# Pairing two helices with a strand-and-loop surface on acyloxyacyl hydrolase

The target is a bacterial acyloxyacyl hydrolase, and the surface the binder covers is mixed. Rows of aromatic and greasy side chains line its strands, polar and charged groups sit among them, and a flexible-looking loop and a few helical residues form the edges. The binder is a 75-residue minibinder that meets this surface with two helices. Every structure and every gain, loss or tie described here is a computational estimate, not a laboratory measurement.

Target sequence: MRANTRKAALIGILLAIMETLSTAPSAMAEEKKNWAVTVYGAVQTRSDLWGTFYNPDFDSSYHFLAVAISRRVWSLTRHIDWEVEGQAVKHFGDQNHWEFNALLLARWRTFPWDSYLDTSFAVGNGLSYATRTPLIEEIQHDKTHQFLDYMLVELAFSLPEQPRWSLVLRLHHRSGVYGLFNGVHGASNALGAGLKYHF

Starting binder sequence: NLQAKVLYYFLKFFILNLLYQYVYEKKKKAEEDGDDDVDELEEILEILEKEISETFVKLVVSLVEFIEEERRRRQ

Helix 1 of the binder does most of the work. Its Q3, V6, L7 and F10 lie along the target's L76, W82, L104 and A106. F14 and N17 reach M151, and Q21 sits by L49, S175 and V177. Helix 2 sets I52 and F56 against the target's Y178, and F66 against W74. Each trial below changes the parent, meaning the best design so far.

## Helix 2 beside the Y178 loop

Trial 1. Problem: S53 is a small polar residue on helix 2 that only grazes the target's Y178. Could a large aromatic ring, S53F, make more of this spot?

Solution: S53F is predicted to impair binding severely, so the parent stays. The model offers no trustworthy pose, so there are no new contacts to read. A bulky greasy ring may simply suit this place less well than a small polar group.

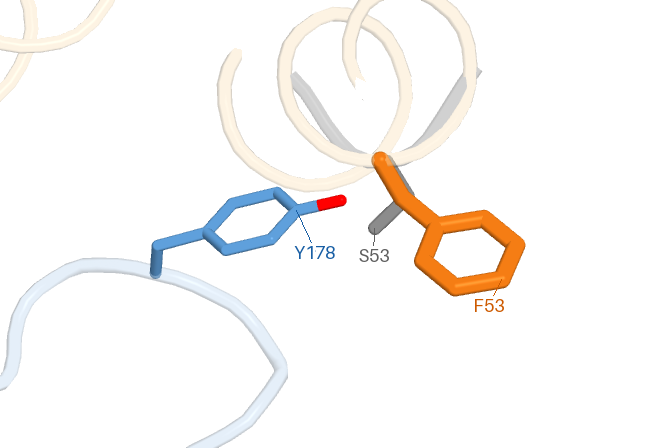
S53F, with the old side chain in gray, the new one in orange and the target's Y178 in blue, laid onto the earlier pose. Each close-up shows one of several predicted models, with close polar atoms joined by dashes; a bond that most other predictions lack is treated as absent in the text.

## Helix 1 along the strands

Trial 2. Problem: F10 packs against a broad set of target residues, from W82 and L104 to V123 and N125, and its backbone hydrogen-bonds to N125. Q21 hydrogen-bonds to S175, while Y8 has no steady target contact. What happens with Y8F, F10T and Q21R together?

Solution: Predicted affinity is far lower, and the parent is kept. The variant has no dependable docked pose. Threonine is much smaller than phenylalanine and could leave the greasy strands poorly covered, but the three mutations cannot be separated.

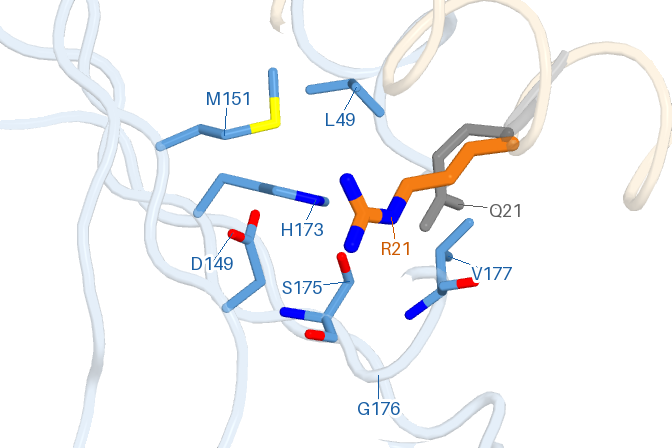
Q21R laid onto the earlier pose, with the target's L49, D149, M151, H173, S175, G176 and V177.

Trial 3. Problem: F10 and F14 share the target's V123, G124 and N125, with F14 also reaching M151 and V153. Y24 packs on H185. Can leucines and a serine do these jobs, as F10L, F14L and Y24S?

Solution: The variant ranks far lower than the parent, which remains in place. Again the modelled pose is too uncertain to show contacts. All three mutations remove an aromatic ring, which may cost packing, though the trial does not show which loss matters.

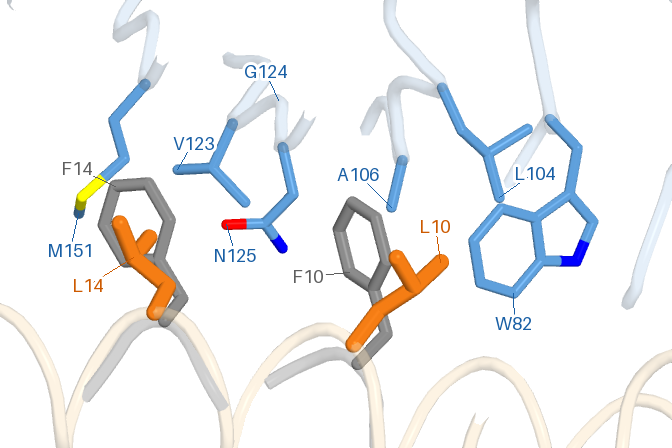
F10L and F14L laid onto the earlier pose, with the target's W82, L104, A106, V123, G124, N125 and M151.

Trial 4. Problem: L7 packs on the target's L76 and W82. Would a larger, aromatic side chain, L7F, suit the same strands?

Solution: L7F is predicted to improve binding, and it becomes the new parent. F7 keeps L76 and W82 and adds I80 and A106, while the binder's Q3 now packs on W82 as well. The contact between E70 and W74 disappears. The likely reason is size: the ring covers more of a greasy surface.

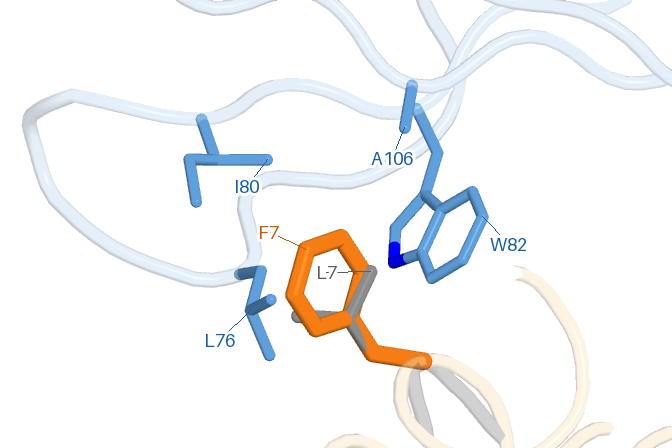
L7F, with the old binder laid onto the new pose, beside the target's L76, I80, W82 and A106.

## Helix 2 from the loop to L104

Trial 5. Problem: In this parent, F56 packs on the target's L180. Can a positive charge, F56K, replace that greasy contact?

Solution: Predicted binding is essentially unchanged, so the parent is not replaced. K56 forms a salt bridge with the target's D149, while Q3 loses its packing on W82. A favorable charge pair may roughly offset the lost greasy contact.

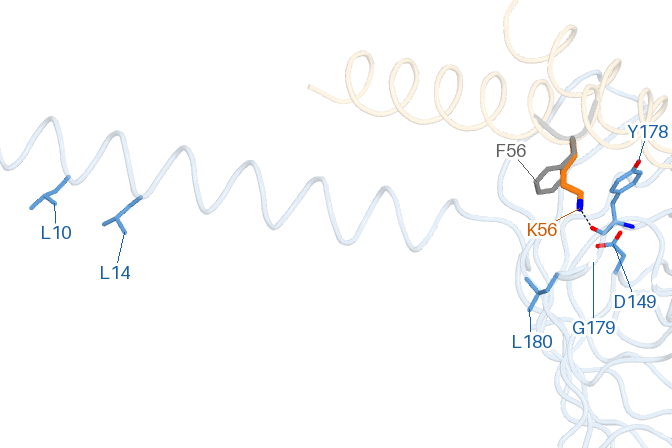
F56K beside the target's L10, L14, D149, Y178, G179 and L180.

Trial 6. Problem: L63 on helix 2 packs on the target's L104. Is there a use here for a larger ring with a hydroxyl, L63Y?

Solution: Predicted affinity falls sharply, and the parent stays. Y63 has only loose contact with T20 and W74, L104 is no longer packed by this residue, and Q3 loses W82. Tyrosine's extra bulk and polarity may fit poorly where one leucine met another.

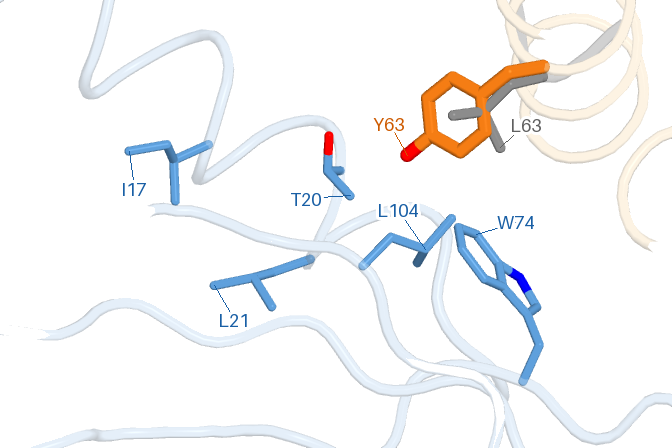
L63Y beside the target's I17, T20, L21, W74 and L104.

## The far end of helix 1

Trial 7. Problem: Y22 packs on the target's W50. Does its hydroxyl matter, or will Y22F do as well?

Solution: Y22F ranks lower than the parent and is not carried forward. Yet F22 still packs on W50, and V60 on helix 2 even gains a contact with A9. The listed contacts do not explain the loss.

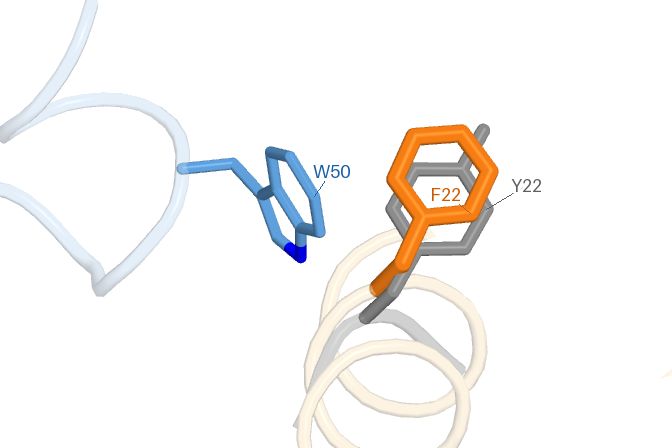
Y22F beside the target's W50.

Trial 8. Problem: Y22 packs on W50, Y24 on H185, and S53 lies loosely against G179. How does the parent respond to Y22F, Y24F and S53K at once?

Solution: Predicted binding is greatly reduced, and the parent holds. No reliable pose emerges, so the new contacts are unknown. Y22F was already unfavorable alone, but the larger drop here cannot be assigned to any one mutation.

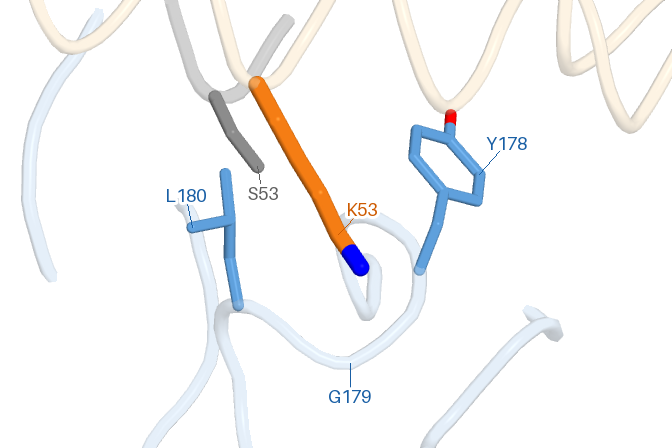
S53K beside the target's Y178, G179 and L180.

Trial 9. Problem: F13 packs on the target's N125 and F66 on W74, while E25 sits near D48, a neighbor of like charge. Can F13I, E25K and F66M improve on this, with the lysine reversing the charge?

Solution: The combination is predicted to impair binding badly, leaving the parent unchanged. Its pose cannot be trusted. Removing a charge clash looks sensible on paper, but two aromatic rings went at the same time, so the lysine is not tested fairly.

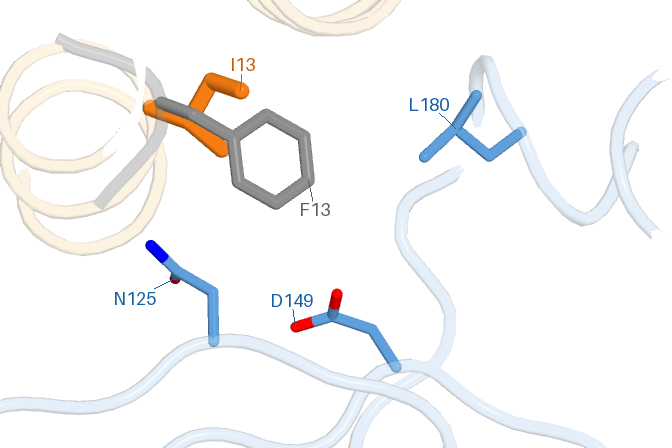
F13I laid onto the earlier pose, with the target's N125, D149 and L180.

## Polar positions and the strand rows

Trial 10. Problem: Q21 packs on L49 and H173 and hydrogen-bonds to S175. S53 just reaches G179, and F56 packs on L180. What if all three become charged, as Q21E, S53K and F56K?

Solution: The variant ranks level with the parent, which is retained. E21 keeps L49 but loses H173 and S175. K53 now packs on Y178 and G179, and K56 pairs with D149. The new charge pair and packing may compensate for what Q21 and F56 gave up.

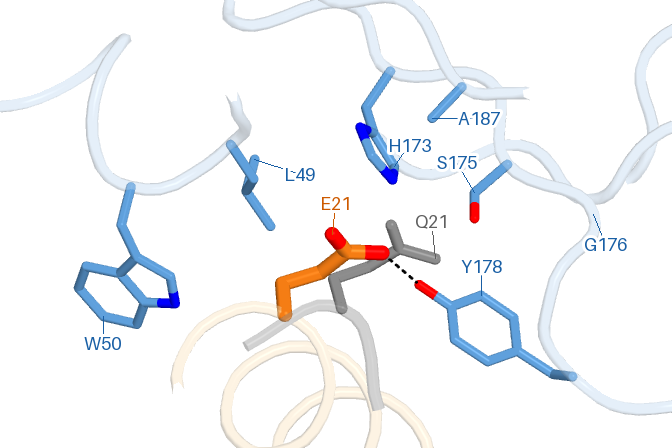
Q21E beside the target's L49, W50, H173, S175, G176, Y178 and A187.

Trial 11. Problem: F14 packs on V123, G124, N125 and M151, while V60 lightly touches I13 and R74 lightly touches P25. Do F14Y, V60F and R74E build on these?

Solution: Predicted affinity is much lower, and the parent stays. This happens despite apparent gains: Y14 keeps its packing and hydrogen-bonds to the backbone of L152, F60 packs on A9, G12 and I13, and L63 reaches A16. E74 touches nothing steadily, Q3 loses W82, and F10 loses its backbone bond to N125. These losses may contribute, but the contacts do not settle the matter.

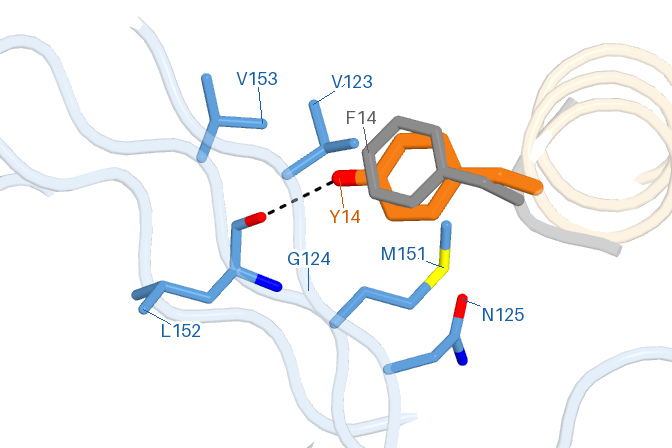
F14Y beside the target's V123, G124, N125, M151, L152 and V153.

Trial 12. Problem: N17 packs on the target's M151 and V177, both greasy. Would a greasy side chain, N17L, be a better partner?

Solution: N17L is predicted to be far worse, so N17 remains in the parent. The model finds no convincing pose. Leucine gives up the polar amide, which may matter on a surface that also has polar groups.

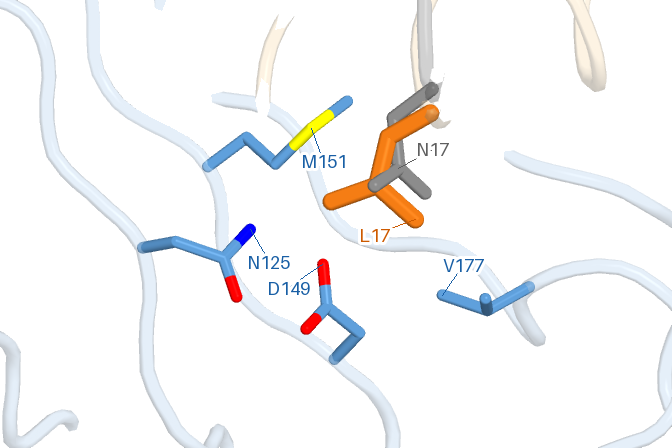
N17L beside the target's N125, D149, M151 and V177.

Trial 13. Problem: A4 only brushes the target's L76. Does a long, charged side chain, A4R, find anything more?

Solution: Predicted binding is about the same, and the parent is kept. R4 also only brushes L76, although V60 gains packing on A9. With so little contact before or after, a neutral result is unsurprising.

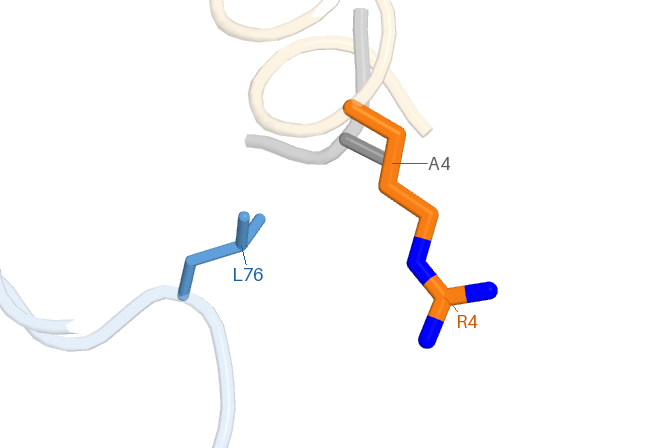
A4R beside the target's L76.

Trial 14. Problem: Q3 hydrogen-bonds to W82 and to the backbone of S75 and L76. F7 packs on L76, I80, W82 and A106, and Y22 on W50. Can the larger rings of Q3W and F7W, joined by Y22F, do more?

Solution: The trio ranks far below the parent and is dropped. No firm pose is predicted. Tryptophan at position 3 cannot replace all of glutamine's polar contacts and may crowd the site, but the blame cannot be divided among the three.

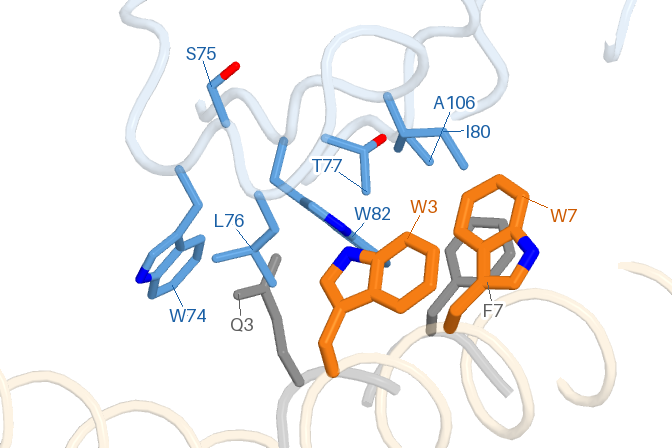
Q3W and F7W beside the target's W74, S75, L76, T77, I80, W82 and A106.

## Helix 1 and the loop together

Trial 15. Problem: Q21 combines packing on L49 and H173 with a hydrogen bond to S175. Is the packing enough by itself, as in Q21I?

Solution: Q21I is predicted to weaken binding greatly, and the parent stands. I21 keeps L49 and H173 and adds V177, but the bond to S175 is gone, as is F10's backbone bond to N125. Greasy contact alone seems a poor substitute for a polar side chain here.

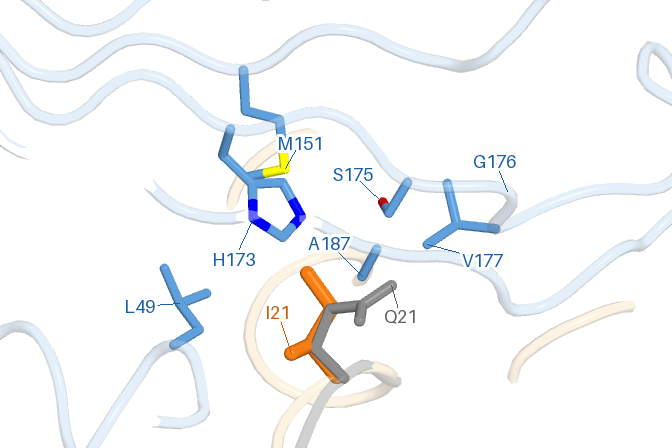
Q21I beside the target's L49, M151, H173, S175, G176, V177 and A187.

Trial 16. Problem: N17 packs on M151 and V177, Q21 bonds to S175, and S53 hardly meets G179. What do N17R, Q21E and S53K do together?

Solution: Predicted affinity is higher, and this triple mutant becomes the parent. R17 keeps M151 and V177, forms a salt bridge with D149, and hydrogen-bonds to N125 and S175. E21 packs on L49 and hydrogen-bonds to Y178. K53 hydrogen-bonds to the backbone of Y178 and packs on L180, and F56 gains F181. Some packing by F10 and F14 is lost. Opposite charges probably help at D149, but the trial does not isolate N17R.

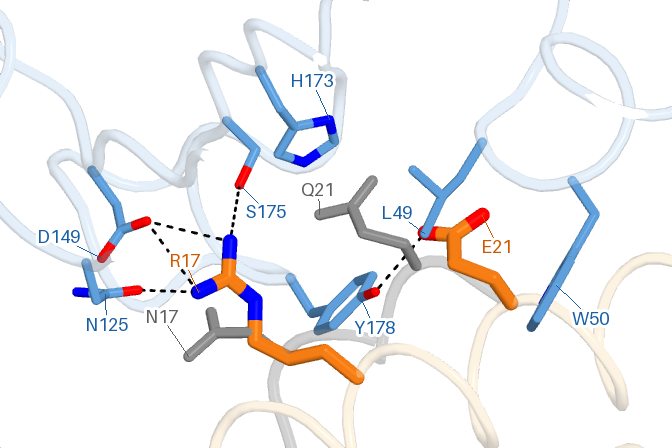
N17R and Q21E beside the target's L49, W50, N125, D149, H173, S175 and Y178.

Trial 17. Problem: K53 now bonds to the backbone of Y178 and packs on L180. Y24 has no steady contact, and R74 loosely touches T23 and W74. Do Y24H, K53R and R74H change the balance?

Solution: The variant is predicted to bind about as well as the parent, which is not replaced. R53 keeps L180 but loses the hydrogen bond, and neither histidine makes steady contact. R17 gains Y178 while E49 loses it. These small exchanges may cancel out.

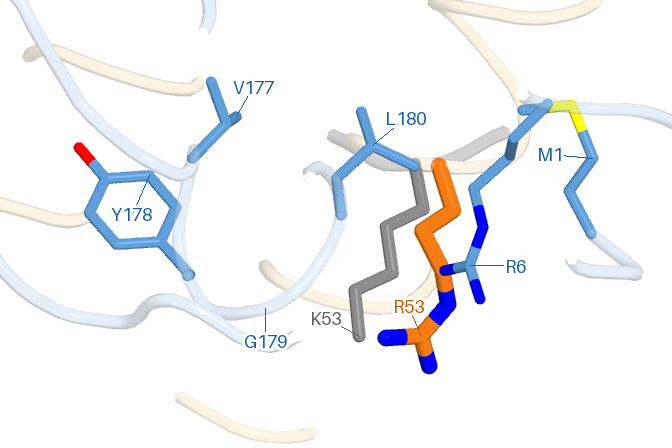
K53R beside the target's M1, R6, V177, Y178, G179 and L180.

The best design overall is the parent from trial 16, which carries L7F, N17R, Q21E and S53K. It is predicted to bind far better than the starting design.

Final binder sequence: NLQAKVFYYFLKFFILRLLYEYVYEKKKKAEEDGDDDVDELEEILEILEKEIKETFVKLVVSLVEFIEEERRRRQ

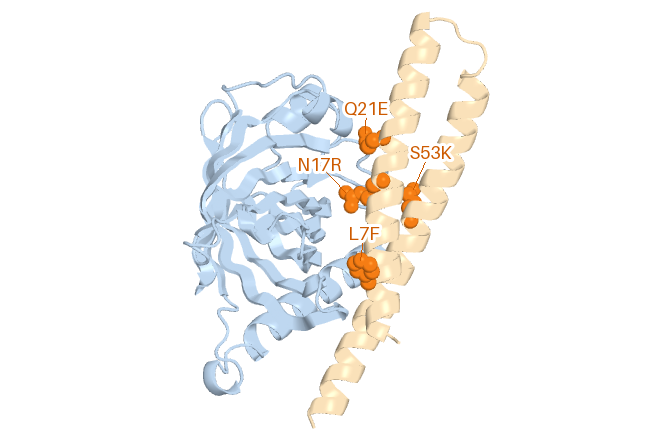
The whole final complex, with the target in pale blue, the binder in pale orange and the side chains that differ from the start as orange spheres.

## What this target wants from a binder

Along the strands, the predictions favor aromatic side chains on helix 1. F7 is the clearest case, because it beat leucine on its own. F10 and F14 cover much of the same surface, and every set of mutations that altered them did badly, though never in isolation. Q3 adds polar contacts at L76 and W82 and seems worth keeping.

Near D149, position 17 should stay polar. Leucine failed there alone, while arginine, which pairs with the acid, arrived in a winning set. Position 21 also appears to need a polar group: isoleucine failed alone, glutamate was acceptable in two sets, and arginine remains unresolved.

By the Y178 loop, position 53 favors a long, positively charged side chain over phenylalanine, though lysine also appeared in one failed set. Position 56 tolerates either phenylalanine or lysine. Elsewhere, L63 is predicted to suit L104 better than tyrosine does, and Y22 is preferred to phenylalanine for reasons the contacts leave open.

The main things to avoid are greasy replacements at the polar positions 17 and 21, and a bulky ring at 53 or 63. More contacts do not guarantee a better prediction, as trial 11 shows.